# Fitting a nanobody to a mixed helical surface

A surface that mixes oily and charged side chains poses a chemical problem: a binder must cover the nonpolar groups without leaving charges stranded from water. The target here, a TPR repeat-containing protein from Nitratireductor pacificus, offered such a site, formed mostly by helices. The binder was a 115-residue nanobody, and both chains are numbered sequentially, without an antibody numbering scheme.

Target sequence: MMHEELKPTEQAAFDRANRGIELGVDAKHAQSLEEWRAATEIVGSGDVREDLAQWVKSGYGAALYDTGAYAEAIEIALETLQWSEAQRSVLSLLTVARSQLALGYTDAAKPYLQKIHERIGADIYEQFEDDKHATIRSAL

Starting nanobody: QVQLVESGGGLVQAGGSLRLSCAASGFEDGDGIIYWYRQAPGKEREWVAAISELFGKTEYADSVKGRFTISRDNAKNTVYLQMNSLKPEDTAVYYCYVYGGLHYWGQGTQVTVSA

This is the structural model for those sequences.
């Protein structure tokens, strides 16, 4: 009642994205990515709410990171960065920072790490593997 | 700093009801989806229900549709799971989980449904 109903195409994309989240929680990252990719294709066909399209693409970027596709993850997450920040979400920031650190681009990651830290404080360390923590401390 | 605290679990007879709460603190939730998950002994964790304020959606696993209802009280920053017509197979530790790039799990609350 207080929420707009999703159109059938929007519902299909949302369902695929939720399946992607479920698979990602179970660490089935290749399968998760395929669900996110399918959701992204649906919203890319047009005629969907822009907030849904941005949300799906932000999750797709994170799923790319989870499979090690770091360069592509950065490209996608940069496209959703402004929207994600407007939602007060760190998802796209995390995807960019994590992927850049995985590629060894420590200087490029610094501004994103600082923005994440502004939003979640010391919880940033829980979002990265232990071997990244010294690098994060230096960037902050 | 971020905490998710589940409560409301307990022992109940089959056919009975329980309401679980997930209170969040230290958390900003712009596009987050909040999930209830459960894990029975010796089994993999499974999702139960999800709520998204951004899209105005609630979703349920087939095994709980029509029996469980997820809801949110934004003033209290708390998500509820109303569980009706409980069955012994609903016995599990129930966790809340937040999706949004952050991996926050609560510590869980035990639900035991006796025959």
């Amino acid at each position: 009642m207080m929420h707009e109903e999703l159109k059938p195409t929007e519902q299909a994309a949302f369902d695929r994205a939720n399946r992607g989240i479920e698979l990602g929680v179970d660490a089935k990252h290749a399968q998760s990515l395929e669900e996110w990719r399918a959701a992204t294709e649906i919203v890319g066909s047009g005629d969907v709410r822009e907030d849904l399209a941005q949300w799906v693409k932000s999750g797709y970027g994170a799923a790319l990171y989870d499979t090690g596709a770091y360069a592509e993850a950065i490209e996608i997450a940069l496209e959703t960065l402004q929207w994600s920040e407007a939602q007060r979400s760190v998802l796209s920031l995390l995807t960019v920072a994590r992927s850049q650190l995985a590629l060894g681009y420590t200087d490029a990651a610094k501004p994103y790490l600082q923005k994440i830290h502004e939003r979640i404080g010391a919880d940033i360390y829980e979002q990265f593997e232990d071997d990244k923590h010294a690098t994060i401390r230096s960037a902050l | 700093q971020v905490q998710l605290v589940e409560s409301g679990g307990g022992l109940v007879q089959a056919g009975g009801s329980l309401r679980l709460s997930c209170a969040a603190s230290g958390f900003e939730d712009g596009d987050g989806i909040i999930y209830w998950y459960r894990q029975a002994p010796g089994k993999e964790r499974e999702w139960v229900a999800a709520i998204s304020e951004l899209f105005g959606k609630t979703e349920y696993a087939d095994s709980v549709k029509g029996r469980f209802t997820i809801s949110r009280d934004n003033a209290k920053n708390t998500v509820y799971l109303q569980m009706n017509s409980l069955k012994p197979e609903d016995t599990a530790v129930y966790y809340c989980y937040v999706y949004g790039g952050l991996h926050y799990w609560g510590q869980g609350t035990q639900v035991t449904v006796s025959a």

Every structure and effect described here was computed by modelling the complex and assessing its interface, and none was measured.

At the start, the binder's CDR1 and CDR2 loops lay around target F14 and W55, while its CDR3 and framework met target I21, V25, W36 and V90. Each round made one edit to the template, meaning the best design so far.

## Round 1: K57Y

K57Y, in CDR2, was predicted to be harmless. Lysine had rested against target L6 and F14 and hydrogen-bonded to Q11, and tyrosine did the same. Either side chain apparently supplied enough nonpolar surface and a polar tip. With no clear gain, the template kept lysine.

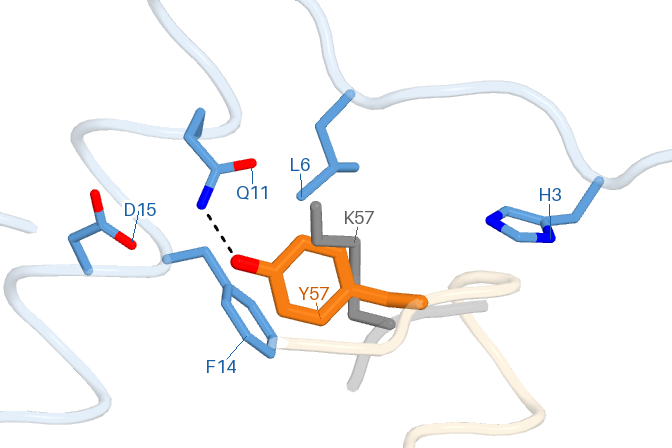
K57Y near target L6, Q11 and F14, with the old side chain in gray, the new one in orange and target residues in blue. Each close-up shows one of several predicted models, with close polar atoms joined by dashes; only those that persist from model to model count as bonds in the text.

## Round 2: G101R

Predicted affinity fell sharply with G101R, in CDR3. Glycine had only grazed target L91 and L94. Arginine reached target V90, but binder L102 lost its contacts with V90 and I120. The long, charged side chain probably displaced its neighbor from this oily patch, and the edit was dropped.

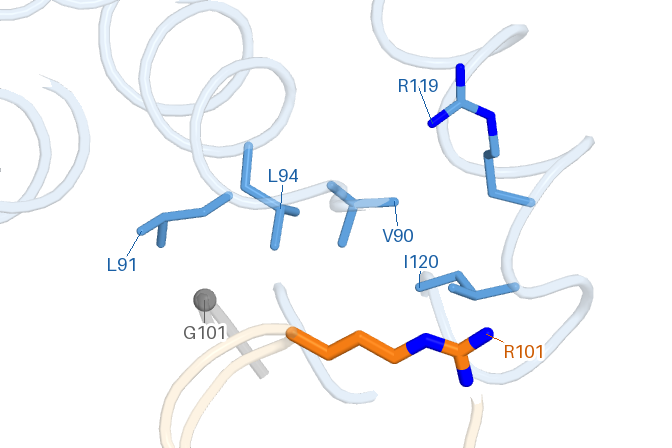
G101R beside target V90, L91, L94 and I120.

## Round 3: G100A

G100A scored below the template and was discarded. This CDR3 glycine had brushed target S89 and L91, while alanine brushed only S89. So small a contact change explains little; the loop may need a backbone shape that glycine adopts more easily.

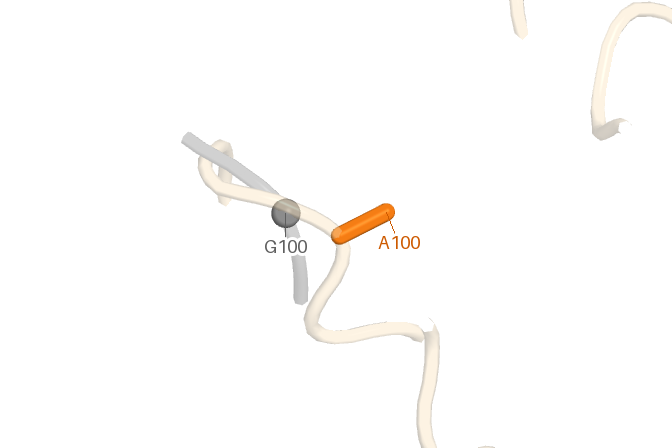
G100A, with no target residue close enough to be drawn.

## Round 4: G101S

G101S left predicted affinity about level. Serine made fuller contact than glycine, resting against target V90 and L91, but binder L102 lost touch with V90. The gain and loss may have cancelled, and glycine stayed.

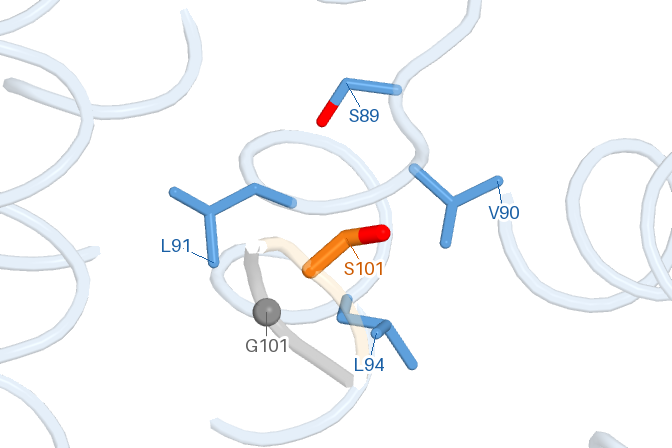
G101S beside target S89, V90, L91 and L94.

## Round 5: E28T

E28T, in CDR1, was predicted to be helpful and entered the template. Glutamate had formed a salt bridge with target R88, whereas threonine made no lasting contact. Elsewhere, the backbone of binder L54 gained a hydrogen bond to target H3. Salt bridges exposed to water are often worth little, and giving this one up may have let the binder settle differently.

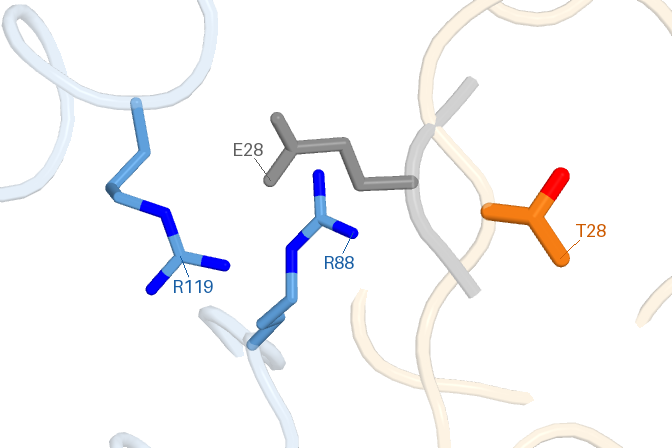
E28T near target R88 and R119.

## Round 6: F55H

F55H, in CDR2, scored far below the template and was rejected. Phenylalanine had nestled among target F14, D51, L52 and W55. With histidine, the complex could not be modelled reliably, so its contacts are unknown. A smaller, more polar ring plausibly suited this largely hydrophobic pocket poorly.

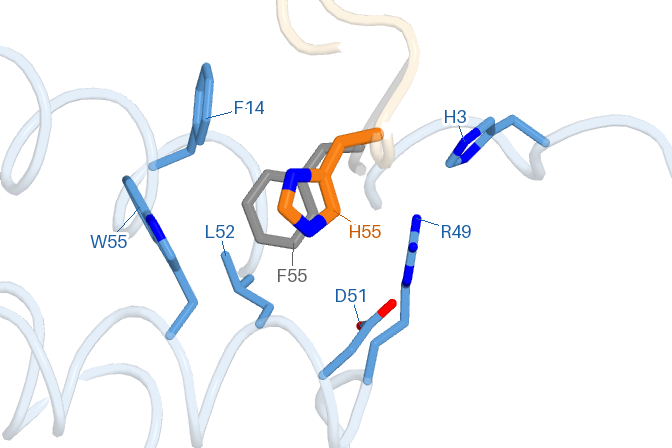
F55H laid onto the earlier design's pose, among target F14, D51, L52 and W55.

## Round 7: L102G

L102G, in CDR3, was predicted to be very harmful. Leucine had covered target V90, I120 and Q127, while glycine only skimmed L94 and Q127. Distant contacts shifted too, including the loss of binder D31's backbone hydrogen bond to target W55. Leucine, which was retained, seemed to help seat the wider interface.

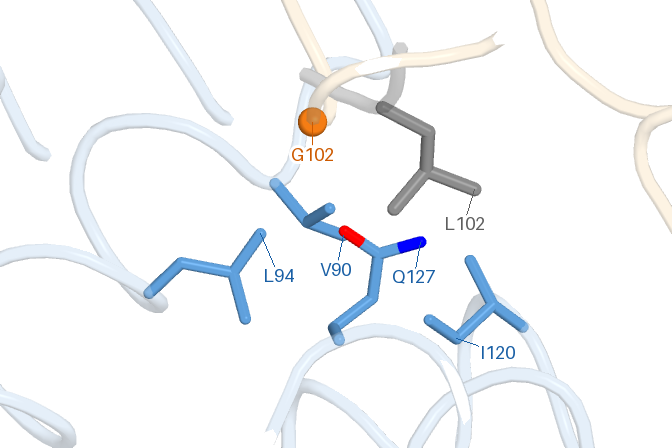
L102G near target V90, L94, I120 and Q127.

## Round 8: I33V

Predicted affinity hardly moved with I33V, in CDR1. Isoleucine had leaned against target W55, and the shorter valine only brushed W55 and N18. Close packing here apparently mattered little, but the template kept isoleucine.

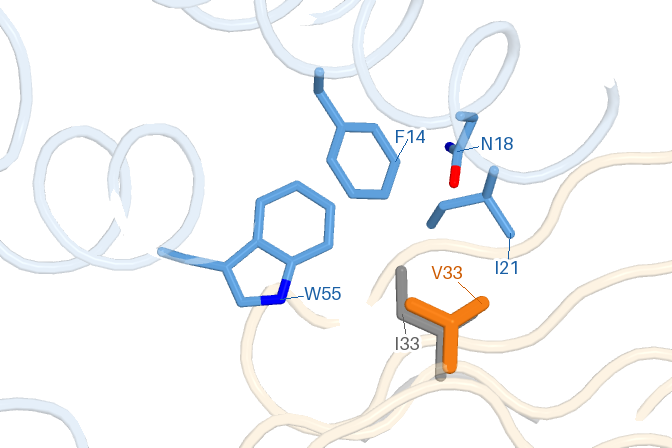
I33V near target F14, N18, I21 and W55.

## Round 9: H103Q

H103Q, in CDR3, scored above the template and was carried forward. Neither histidine nor glutamine consistently touched the target, so the contacts do not explain the gain. An indirect effect on loop shape is possible.

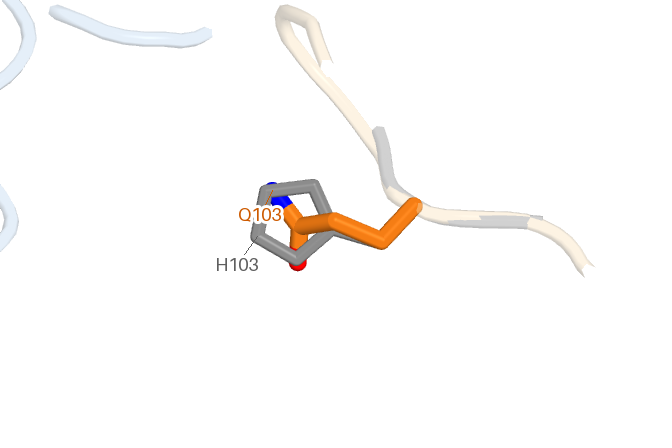
H103Q, with no target residue close enough to be drawn.

## Round 10: L102G

On the template carrying E28T+H103Q, L102G made predicted affinity fall steeply. Leucine's packing against target V90, I120 and Q127 gave way to glancing contacts, and binder D31 lost its hydrogen bonds to target W55 and S89. New contacts from binder V2 and Y99 evidently did not compensate, so leucine stayed.

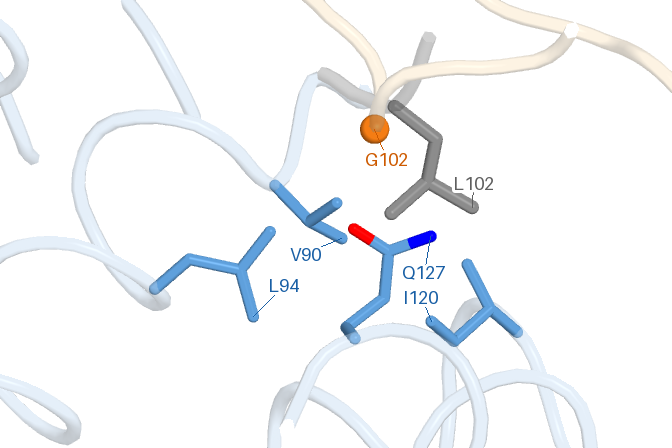
L102G beside target V90, L94, I120 and Q127.

## Round 11: G100D

G100D was predicted to be strongly harmful and was set aside. Like glycine, aspartate only grazed target S89 and L91, along with V90, but binder D31 lost its hydrogen bonds to target W55 and S89. Together with G100A, this suggested that the loop accepts side chains poorly here, with an unpaired charge perhaps adding to the cost.

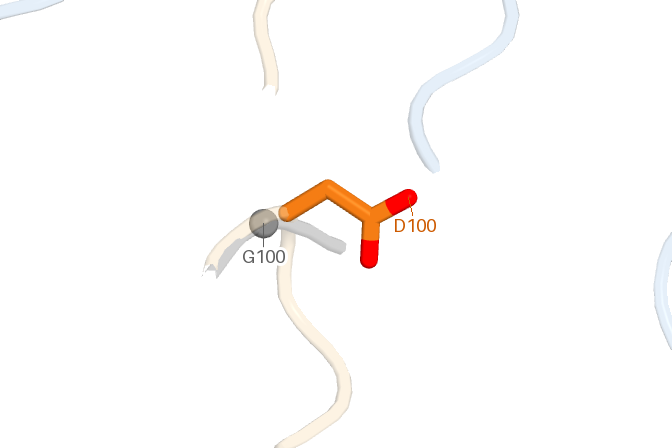
G100D, with no target residue close enough to be drawn.

## Round 12: Y99E

Y99E, in CDR3, scored well below the template, which kept tyrosine. The ring had lain against target I21 and W36, but glutamate held only I21. Binder D31 also moved off target W83 and Q87 toward S89. Replacing aromatic surface with a charge probably left this hydrophobic patch poorly covered.

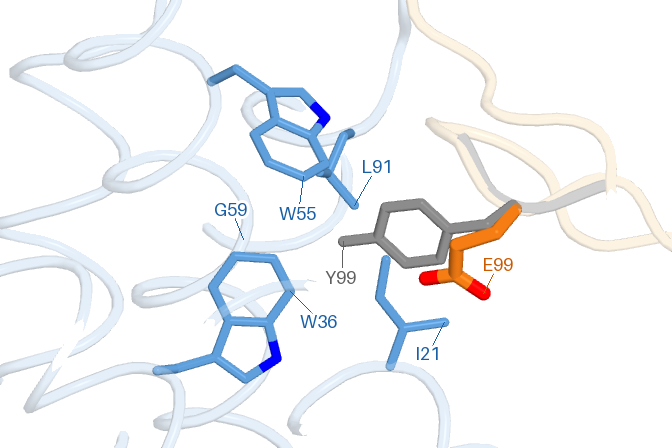
Y99E among target I21, W36, W55, G59 and L91.

## Round 13: Y97I

Predicted affinity fell a long way with Y97I, at the base of CDR3, and the edit was not kept. Tyrosine had pressed against target V25, which isoleucine scarcely reached. Hydrophobicity alone seemed insufficient without the ring's length and flat face.

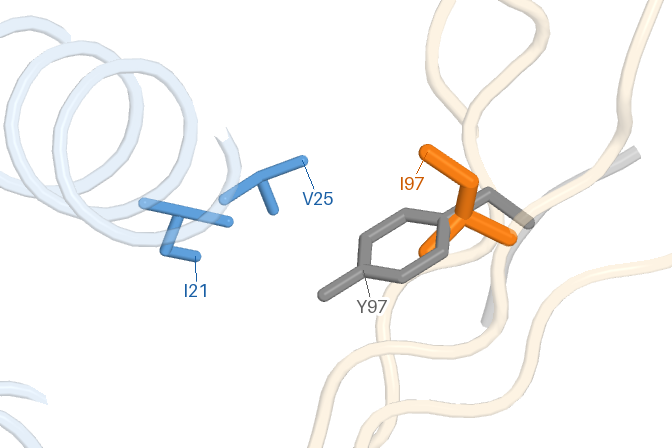
Y97I near target I21 and V25.

## Round 14: Y99W

With Y99W, predicted affinity rose, and the edit joined the template. Tryptophan preserved tyrosine's contacts with target I21 and W36 and extended to W55, G59 and L91. Elsewhere, binder Y37 gained contact with target V25, while binder D31 lost contact with target Q87. The larger ring probably filled space that tyrosine had left open, consistent with glutamate's poor showing at this position.

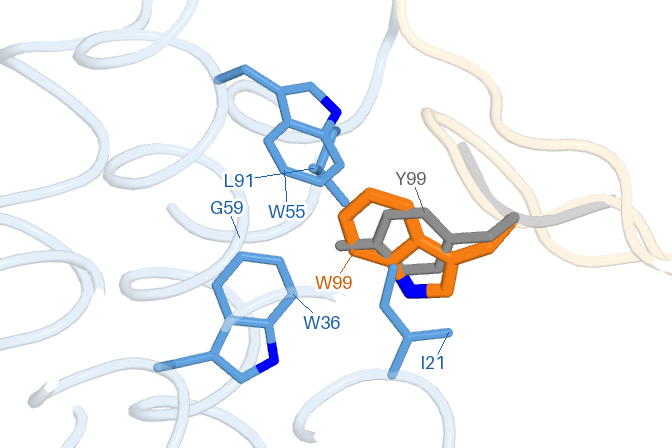
Y99W among target I21, W36, W55, G59 and L91.

## Round 15: L102M

L102M was predicted to be harmless. Methionine kept leucine's contacts with target I120 and Q127, though not V90. Unlike glycine, it presumably offered enough nonpolar bulk for the patch. Leucine remained in the template.

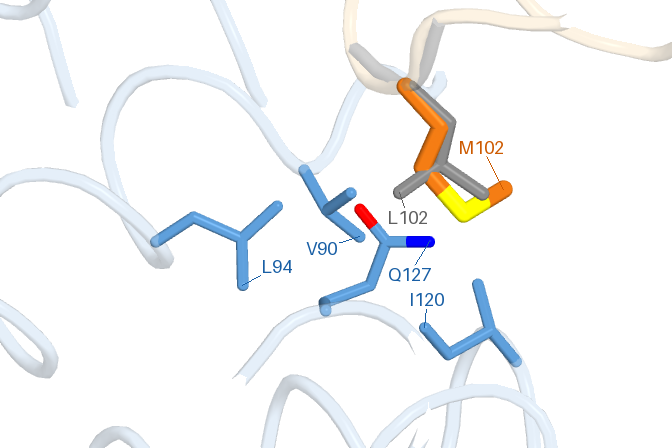
L102M near target V90, L94, I120 and Q127.

## Round 16: G101S

On the template carrying E28T+H103Q+Y99W, G101S scored lower and was dropped. Glycine had lightly touched target S89, V90, L91 and L94, while serine rested against S89 and hydrogen-bonded to the V90 backbone. These contacts do not explain the decline. Since serine had been neutral in round 4, the intervening edits may have left the loop less accommodating.

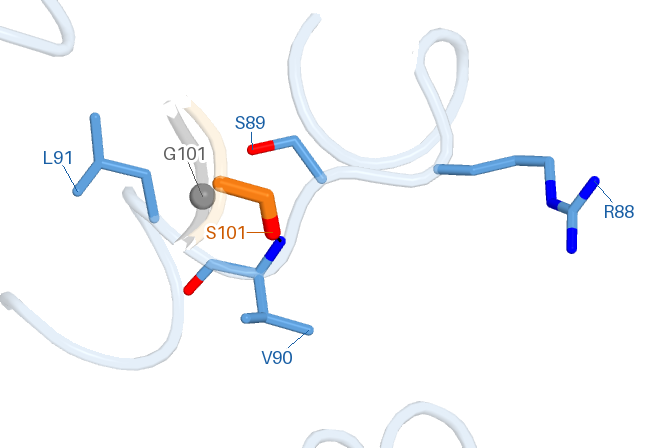
G101S beside target R88, S89, V90 and L91.

## Round 17: G56H

G56H, in CDR2, scored about level with the template and was not adopted. Glycine had made no persistent contact, while histidine lay against target H3 and hydrogen-bonded to it. That residue sits near the chain's end, where mobility may make a contact worth little.

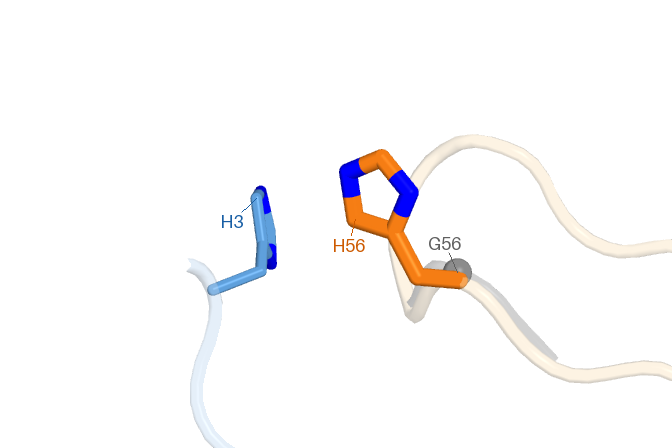
G56H beside target H3.

## The final design: E28T+Y99W+H103Q

The best design carried E28T+Y99W+H103Q. It scored far above the starting nanobody, and its interface was modelled with confidence.

Final nanobody: QVQLVESGGGLVQAGGSLRLSCAASGFTDGDGIIYWYRQAPGKEREWVAAISELFGKTEYADSVKGRFTISRDNAKNTVYLQMNSLKPEDTAVYYCYVWGGLQYWGQGTQVTVSA

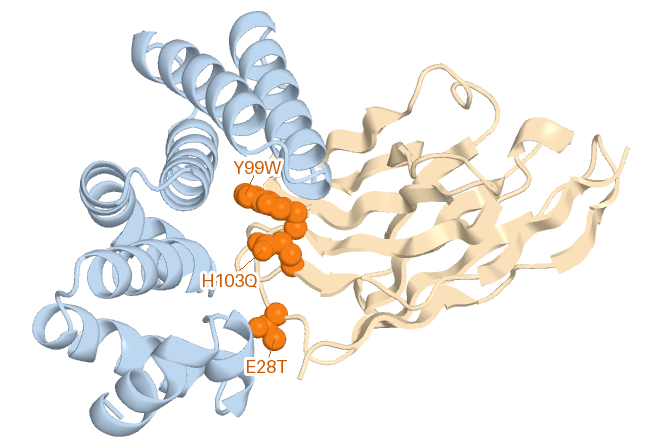
The whole final complex, with the target in pale blue, the binder in pale orange and side chains that differ from the start as orange spheres.

## What this target wants from a binder

The predictions favored large nonpolar side chains at four binder positions: phenylalanine at 55 against target F14, L52 and W55; tyrosine at 97 against V25; tryptophan at 99 among I21, W36, W55 and L91; and leucine or methionine at 102 against I120 and Q127. Hydrogen bonds from binder D31 to target W55 and S89, and from binder Y35 to target N18, accompanied this packing, though neither binder residue was edited.

Glycine was favored at binder positions 100 and 101, while 33, 56 and 57 each tolerated the alternative tried. Threonine at 28 and glutamine at 103 were preferred despite making no lasting target contact.

The predictions argued against shrinking the nonpolar anchors or making them more polar, and against charges at binder positions 99 to 101. They also gave no reason to chase every polar contact: new hydrogen bonds at 56 and 101 brought no gain, and the design scored better without the salt bridge to target R88.